# Mutating an antibody Fv against a phosphopantetheine-containing protein

The binder covers a mostly helical surface on a phosphopantetheine-containing protein from Enterobacterales. The patch mixes nonpolar side chains with acidic and basic ones and extends into the adjoining loops.

Target sequence: MEKYQQVYDTLCEMICDAKDLDASQLSPEMPLPQLKLDSLDYVEMMVLAKREFGVTLNAEMFIEHPNMTLGELCHVLAEQKK

Starting Fv: VH: QVQLQESGPGLVKPSETLSLTCTVSGFSVDEYMLHWVRQAPGKGLEWLGVIILEEITHYNTPFTSRLTISVDTSKNQFSLKLSSVTAADTAVYYCARYSRLEGPHWGQGTLVTVSS VL: EIVLTQSPDFQSVTPKEKVTITCRASQSVRKYLHWYQQKPDQSPKLLIKHATKLESGIPSRFSGSGSGTDFTLTINSLEAEDAATYYCQQYFTLRFTFGQGTKLEIK

Predicted starting complex, target first:
Amino acid sequence: MEKYQQVYDTLCEMICDAKDLDASQLSPEMPLPQLKLDSLDYVEMMVLAKREFGVTLNAEMFIEHPNMTLGELCHVLAEQKK
Amino acid sequence: QVQLQESGPGLVKPSETLSLTCTVSGFSVDEYMLHWVRQAPGKGLEWLGVIILEEITHYNTPFTSRLTISVDTSKNQFSLKLSSVTAADTAVYYCARYSRLEGPHWGQGTLVTVSS
Amino acid sequence: EIVLTQSPDFQSVTPKEKVTITCRASQSVRKYLHWYQQKPDQSPKLLIKHATKLESGIPSRFSGSGSGTDFTLTINSLEAEDAATYYCQQYFTLRFTFGQGTKLEIK
Repeated sequence: MEKYQQVYDTLCEMICDAKDLDASQLSPEMPLPQLKLDSLDYVEMMVLAKREFGVTLNAEMFIEHPNMTLGELCHVLAEQKK
Repeated sequence: QVQLQESGPGLVKPSETLSLTCTVSGFSVDEYMLHWVRQAPGKGLEWLGVIILEEITHYNTPFTSRLTISVDTSKNQFSLKLSSVTAADTAVYYCARYSRLEGPHWGQGTLVTVSS
Repeated sequence: EIVLTQSPDFQSVTPKEKVTITCRASQSVRKYLHWYQQKPDQSPKLLIKHATKLESGIPSRFSGSGSGTDFTLTINSLEAEDAATYYCQQYFTLRFTFGQGTKLEIK
């Protein structure tokens, strides 16, 4: 779905900038912990989700799903994206 | 165009509560990390705290018992309250919008003097 | 807490000289460091963002370098209008910290 791809591209851009990665180093199957995101990176993602997609994420989602993949996060955002 | 403007009383008596409001335009207060910073006359810049997504706050350690930062989305404003002030709290107070990727946008600052 | 230590605290300089100001972080902040210029009675003005990127409208005589823990602000040919206090700031964490400042005066 085109909404999923827009979300994926946006998140990958943020992650690549934050972690000095190339887009080819990311895939939907990667668990978020593999990206070595610190607490500020998660806060930046929550702020980005609100600003770019109108979606309010909460920290408990990441706590309850510690092995959530990048693709799974994108699906959550795409389903709730306005 | 992004703008931030601090407002509030310029004079506050010792032991009272200092209250400031930052009115913003060009963005919504629930879409960014929002900071307060101050600068005492002749001194350096001192970070006070941040509010994120209306609810998440972090305060600089010396201020944890006296500082409250809050958001009013209906007015597109965020506020600072600092209780039990002394002359040491005399400073120019700045509000700022921040994101890691874009960098800061600062208000113009407002001087608050704590004096009898 | 990430401590930023600037050097020097104060420097009296002659116009046209090259000026170097350093900022050392107590732990790596990667590229997440800004440089500000502040003139008396004014708000801080962003000069360099992300350690090295010159902000729009800032003269090319200003440049920034470094990453990790050691950062440098350079003014290649000092102008009289550059008399000011300069601050580094890290934004690697939610909890901003600022260097103590470097005051430049013109002889």

Binder residues carry H: for the heavy chain or L: for the light chain, and target residues have no prefix. Numbering runs sequentially along each chain rather than following an antibody scheme. All structures and outcomes here are computed predictions, untested by experiment. Each step makes one mutation in the baseline, the best design so far.

## 1. H:Met33 to Phe

Relative to the starting design, H:Met33 to Phe is predicted to strongly favor complex formation. In CDR-H1, methionine only grazes Leu40, Val43, Glu44 and Val47, whereas phenylalanine packs against them all. The flat ring probably fills this largely nonpolar space better.

CDR-H3 also engages further: H:Ser99 hydrogen-bonds to Glu44, H:Leu101 rests against Glu44, and H:Glu102 forms a salt bridge with Arg51. This variant becomes the baseline.

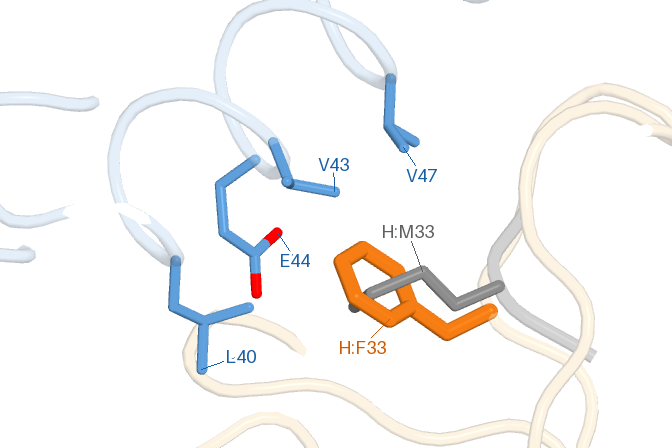
H:Met33 to Phe, with the old side chain gray, the new one orange, and target residues Leu40, Val43, Glu44 and Val47 blue. These views use one predicted model apiece and draw its polar contacts as dashes; the discussion ignores those that don't recur across predictions.

## 2. H:Phe33 to Trp

H:Phe33 to Trp within CDR-H1 strongly disfavors predicted binding. Tryptophan still lies against Leu40 and Glu44 and adds a hydrogen bond to the latter, but it gives up Val43 and Val47. H:Ser99 and H:Leu101 also lose hold of Glu44. The larger ring seems to fit poorly, despite some new contacts elsewhere, and phenylalanine stays.

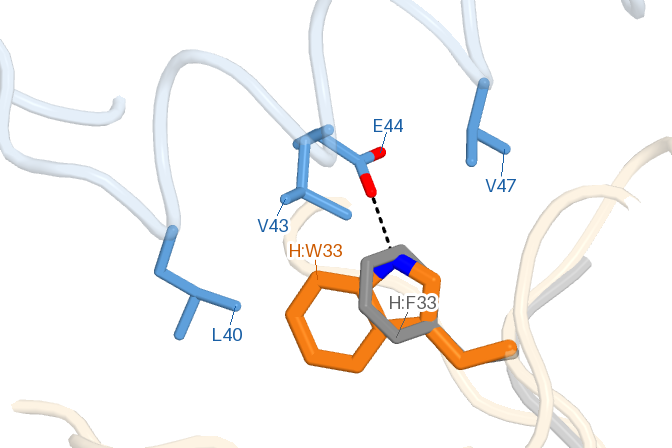
H:Phe33 to Trp beside Leu40, Val43, Glu44 and Val47.

## 3. H:Glu31 to Thr

In terms of modelled binding, H:Glu31 to Thr is a large setback. Threonine keeps this CDR-H1 position's packing and backbone hydrogen bond with Arg51, and it also reaches Lys50. Removing a negative charge near these basic residues may be the cost.

Although some contacts form elsewhere, H:Leu53 separates from Lys50, H:Ser99 from Glu44, and H:Arg100 from Asp38. Glutamate is retained.

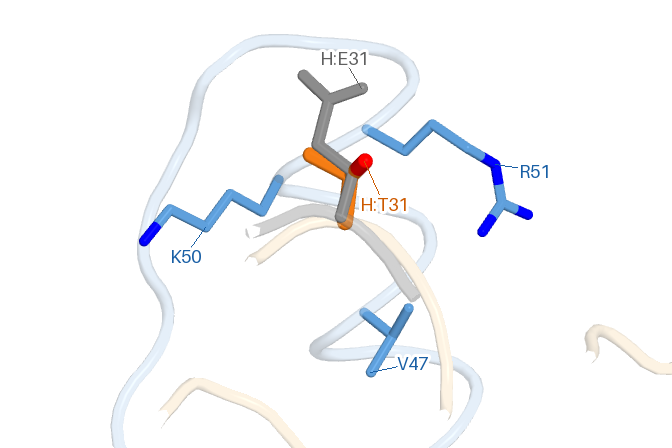
H:Glu31 to Thr with Val47, Lys50 and Arg51.

## 4. L:Phe96 to Tyr

With L:Phe96 to Tyr, predicted affinity is essentially preserved. The CDR-L3 phenylalanine only brushes Leu40, and tyrosine makes no lasting target contact, while H:Glu102 gains packing against Arg51. Little appears to depend on the added hydroxyl, and the baseline stands.

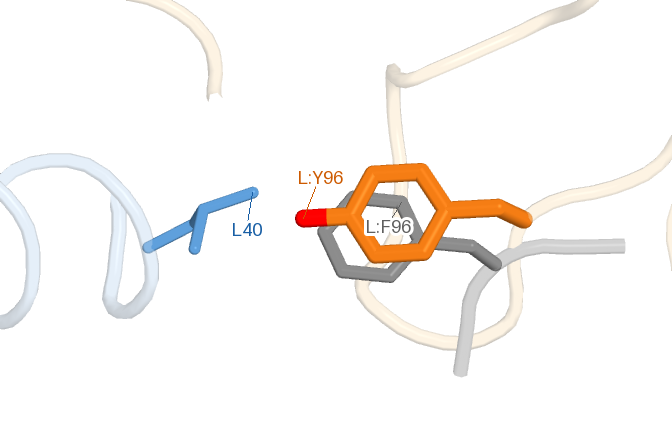
L:Phe96 to Tyr near Leu40.

## 5. H:Ile52 to Met

Compared with the baseline, H:Ile52 to Met is expected to strongly disfavor complex formation. Isoleucine in CDR-H2 sits against Val43. The variant has no reliably predicted binding position, so its contacts cannot be read. A flexible, unbranched side chain may support this spot less well than a compact, branched one. The mutation is dropped.

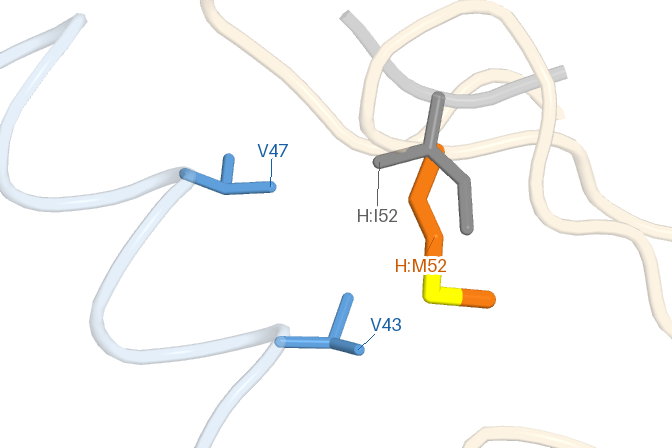
H:Ile52 to Met with Val43 and Val47.

## 6. H:Leu53 to Trp

H:Leu53 to Trp within CDR-H2 weighs heavily against computed binding. Leucine lies across Met46, Val47 and Lys50, whose side chains offer a hydrocarbon surface. With tryptophan, the placement of the Fv becomes uncertain, possibly because the indole is too bulky to sit against the helix. Leucine stays.

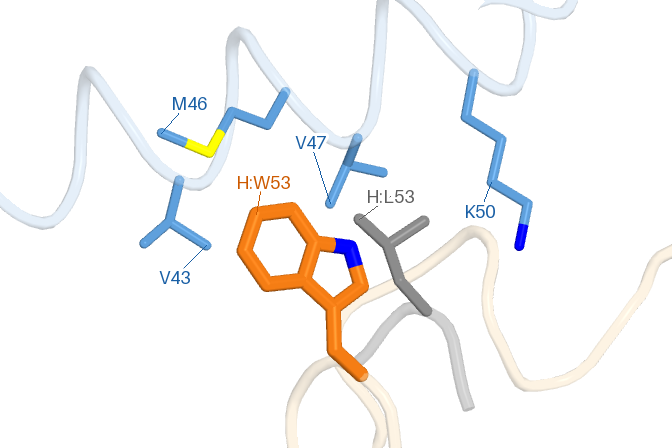
H:Leu53 to Trp beside Val43, Met46, Val47 and Lys50.

## 7. H:Leu101 to Gly

For predicted binding, H:Leu101 to Gly falls far behind the baseline. This CDR-H3 leucine spans Met14, Ala18 and Glu44, while glycine holds no stable contact. The links to Lys50, Glu44 and Asp38 lost in step 3 disappear again. Lost nonpolar packing and a looser loop are both plausible causes, and leucine is kept.

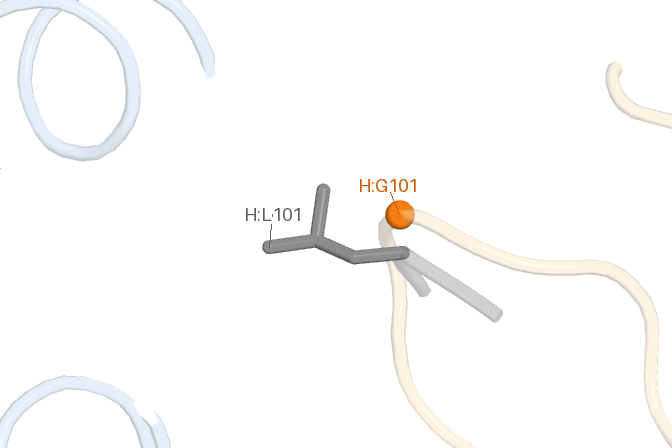
H:Leu101 to Gly, with the old binder laid onto the new pose and no target residue close enough to draw.

## 8. L:Thr93 to Met

When L:Thr93 is mutated to Met, computed affinity drops sharply. Either residue at this CDR-L3 position only skims Leu40, so the local contacts do not explain the result. The same heavy-chain links to Lys50, Glu44 and Asp38 are lost, which may reflect a shift in how the Fv sits. Threonine remains.

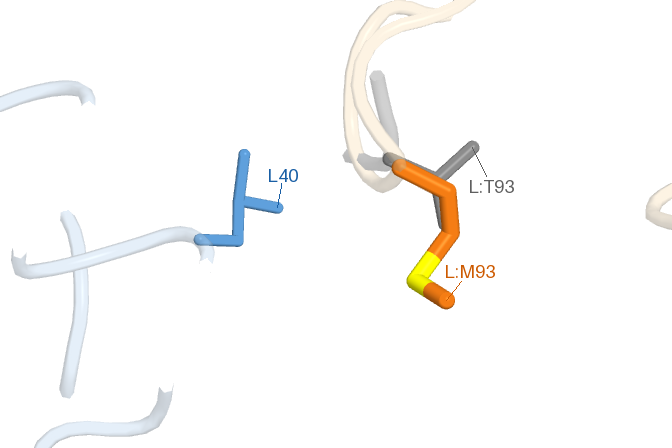
L:Thr93 to Met near Leu40, with the old binder superimposed on the new pose.

## 9. H:Arg100 to Tyr

Relative to the baseline, H:Arg100 to Tyr is predicted to make complex formation much less favorable. From CDR-H3, arginine forms salt bridges with Asp38 and Asp41, packs against Leu40 and Glu44, and hydrogen-bonds to Glu44 through its backbone. The tyrosine variant yields no dependable bound arrangement, probably because a neutral ring cannot complement this acidic cluster. It is set aside.

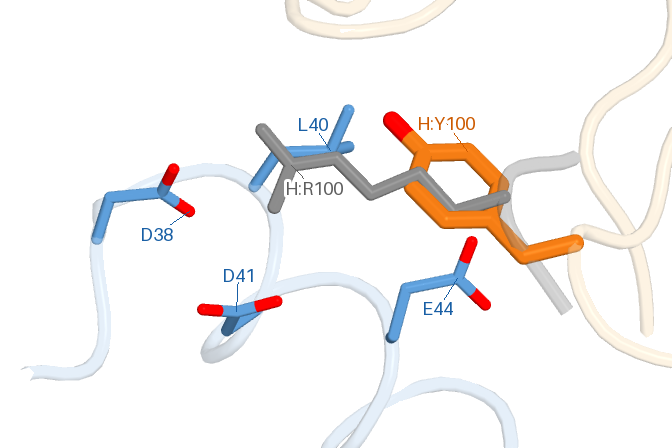
H:Arg100 to Tyr with Asp38, Leu40, Asp41 and Glu44, the variant laid onto the earlier design's pose.

## 10. L:Tyr91 to Lys

L:Tyr91 to Lys within CDR-L3 disfavors modelled binding. A glancing contact with Leu40 gives way to an equally faint one with Glu44. Gains elsewhere include a salt bridge from H:Arg100 to Glu44, but that arginine loses Asp38, H:Ser99 loses Glu44, and H:Leu53 loses Lys50. The added charge may disturb the polar network around Glu44. The baseline is unchanged.

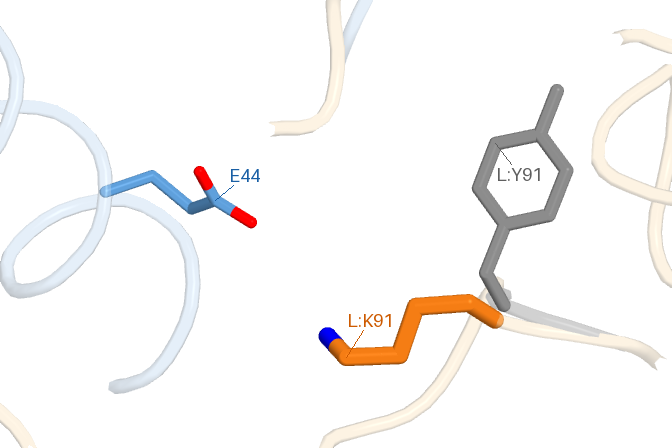
L:Tyr91 to Lys near Glu44, with the old binder overlaid on the new pose.

## 11. H:Tyr32 to Gln

In terms of expected binding, H:Tyr32 to Gln loses ground. The CDR-H1 tyrosine rests against Arg51, whereas glutamine makes only marginal contact with Val47 and Arg51. Neighboring H:Glu31 also loses its backbone hydrogen bond to Arg51. An aromatic face likely supports the arginine better than a flexible amide, and tyrosine stays.

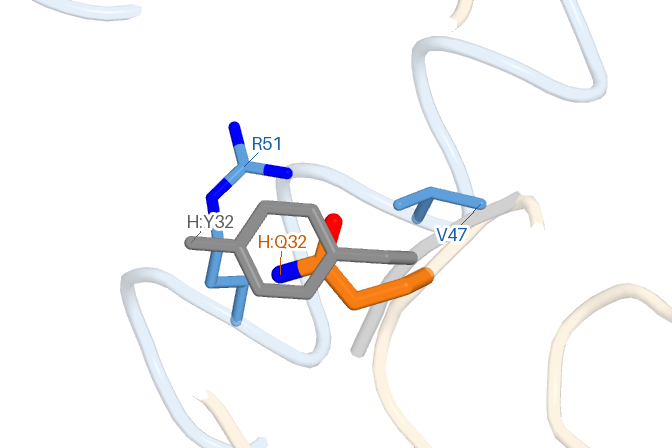
H:Tyr32 to Gln beside Val47 and Arg51.

## 12. H:Arg100 to Ser

With H:Arg100 to Ser, predicted affinity falls steeply. Serine has neither the charge to pair with Asp38 and Asp41 nor arginine's reach along Leu40 and Glu44, and the variant cannot be placed on the target with confidence. Together with step 9, this suggests that the site needs a long, positive side chain. Arginine is retained.

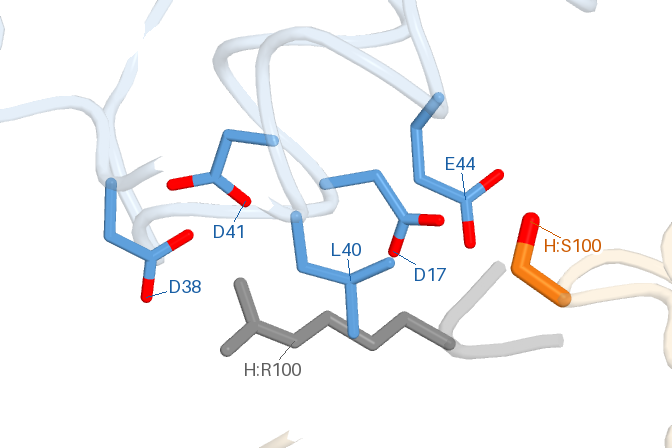
H:Arg100 to Ser with Asp17, Asp38, Leu40, Asp41 and Glu44, the variant superimposed on the earlier design's pose.

## 13. H:Tyr32 to Asp

Against the baseline, H:Tyr32 to Asp is computed to disfavor complex formation. Aspartate replaces ring packing with a salt bridge to Arg51. H:Glu31 gains contact with Lys50 but again loses its backbone bond to Arg51, and the positive H:Arg97 now lies close to Arg51. Charge pairing apparently cannot substitute for the ring, so the mutation is dropped.

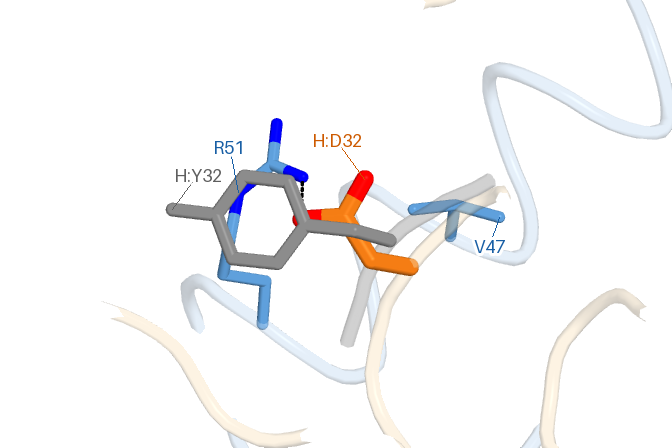
H:Tyr32 to Asp beside Val47 and Arg51.

## 14. L:Arg95 to Pro

L:Arg95 to Pro within CDR-L3 favors predicted binding. Neither residue contacts the target consistently, and the only gain is a hydrogen bond from L:Arg30 to the Ala18 backbone, so contacts explain little. Proline is common here in kappa light chains and may steady the loop. This variant becomes the baseline.

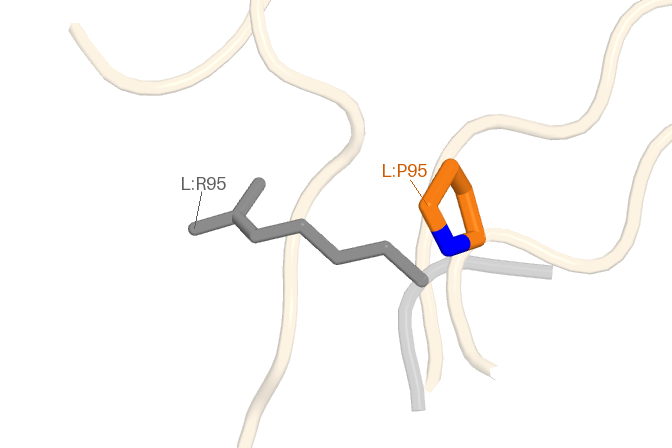
L:Arg95 to Pro, with no target residue near enough to show.

## 15. H:Ser99 to Gly

For modelled binding, H:Ser99 to Gly is a move backward. Serine's hydrogen bond to Glu44 disappears, glycine offers no contact in its place, and H:Glu102 loses its salt bridge with Arg51. Serine probably helps both by bonding to the target and by keeping CDR-H3 less flexible. It stays.

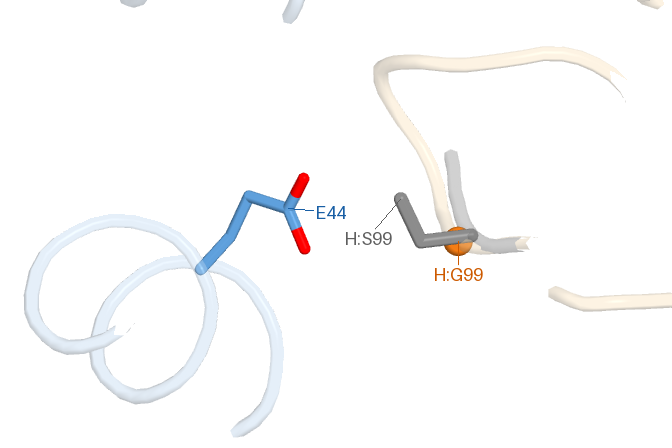
H:Ser99 to Gly near Glu44.

## 16. L:Arg30 to Glu

When L:Arg30 is mutated to Glu, expected affinity holds about level. The CDR-L1 arginine bonds to the Ala18 backbone, pairs with Asp20 and leans against Lys19, while glutamate makes no persistent contact. Relief of the repulsion between arginine and Lys19 may offset the losses. The baseline keeps arginine.

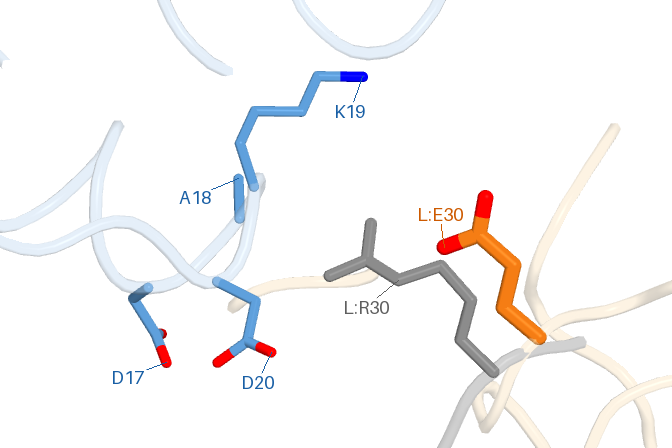
L:Arg30 to Glu with Asp17, Ala18, Lys19 and Asp20.

## 17. L:Tyr91 to Ile

Relative to the baseline, L:Tyr91 to Ile is predicted to favor complex formation. In this background, neither side chain maintains contact with the target. H:Leu101 gains packing against Asp17 and a backbone hydrogen bond to Glu44, and L:Lys31 bonds to the Asp17 backbone. Meanwhile H:Phe33 loses its packing with Leu40, and H:Glu102 its salt bridge with Arg51.

A smaller nonpolar residue may let CDR-H3 settle without the charge that lysine brings in step 10. The mutation is carried forward.

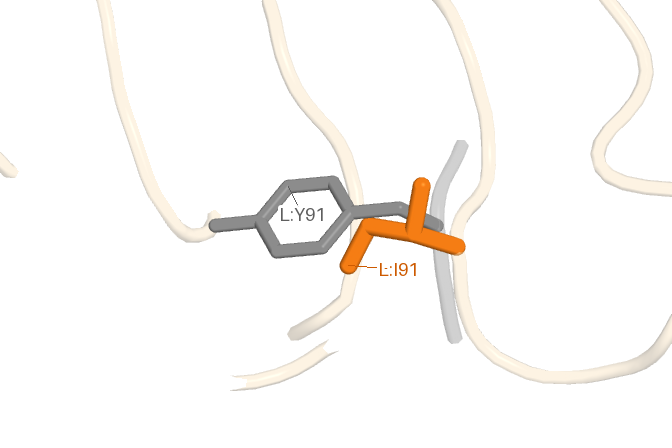
L:Tyr91 to Ile, with no target residue within drawing range.

## 18. H:Ile52 to Leu

H:Ile52 to Leu within CDR-H2 has a roughly neutral influence on computed binding. Leucine keeps Val43 and reaches Val47, but H:Leu101 loses its backbone bond to Glu44 and L:Leu94 its packing with Leu40. Given the methionine result, the position seems to prefer branched aliphatic side chains. Isoleucine remains.

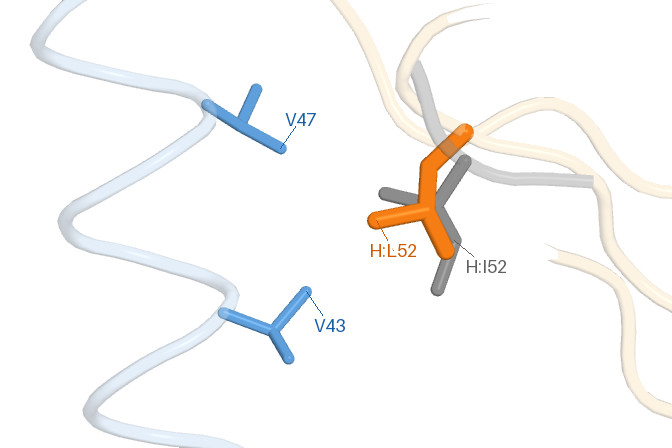
H:Ile52 to Leu with Val43 and Val47.

## The best design and what the target wants

The best design combines H:Met33 to Phe, L:Arg95 to Pro and L:Tyr91 to Ile. It ranks far above the start in predicted binding, and its interface is modelled with confidence.

Final Fv: VH: QVQLQESGPGLVKPSETLSLTCTVSGFSVDEYFLHWVRQAPGKGLEWLGVIILEEITHYNTPFTSRLTISVDTSKNQFSLKLSSVTAADTAVYYCARYSRLEGPHWGQGTLVTVSS VL: EIVLTQSPDFQSVTPKEKVTITCRASQSVRKYLHWYQQKPDQSPKLLIKHATKLESGIPSRFSGSGSGTDFTLTINSLEAEDAATYYCQQIFTLPFTFGQGTKLEIK

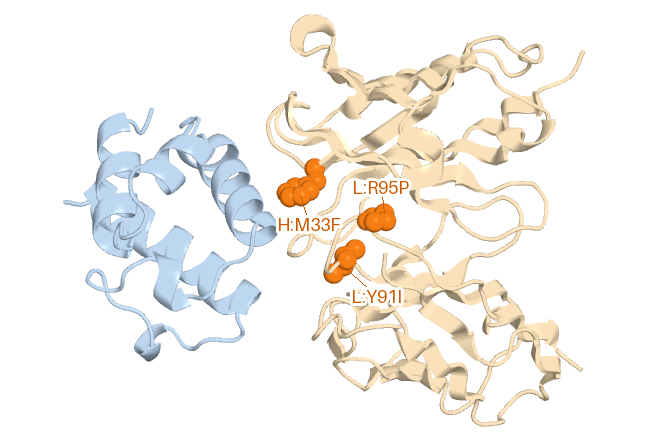
The whole final complex, with the target pale blue, the binder pale orange, and side chains that differ from the start as orange spheres.

The predictions favor a heavy chain with closely fitted nonpolar side chains: H:Phe33 over Val43 and Val47, isoleucine or leucine at H:52, H:Leu53 along Met46 and Val47, and H:Leu101 against Met14 and Ala18. The acidic cluster of Asp38, Asp41 and Glu44 is best met by H:Arg100 and H:Ser99, and the basic edge at Arg51 by acidic H:Glu31 and aromatic H:Tyr32.

In the light chain, they favor L:Pro95 and L:Ile91, apparently for loop support, and threonine over methionine at L:93. Either arginine or glutamate is tolerated at L:30, and either phenylalanine or tyrosine at L:96.

They argue against tryptophan at H:33 or H:53, methionine at H:52, glycine at H:99 or H:101, lysine at L:91, and removing the charge of H:Arg100 or H:Glu31. At H:32 and H:33, they also disfavor trading well-fitted packing for a new salt bridge or hydrogen bond.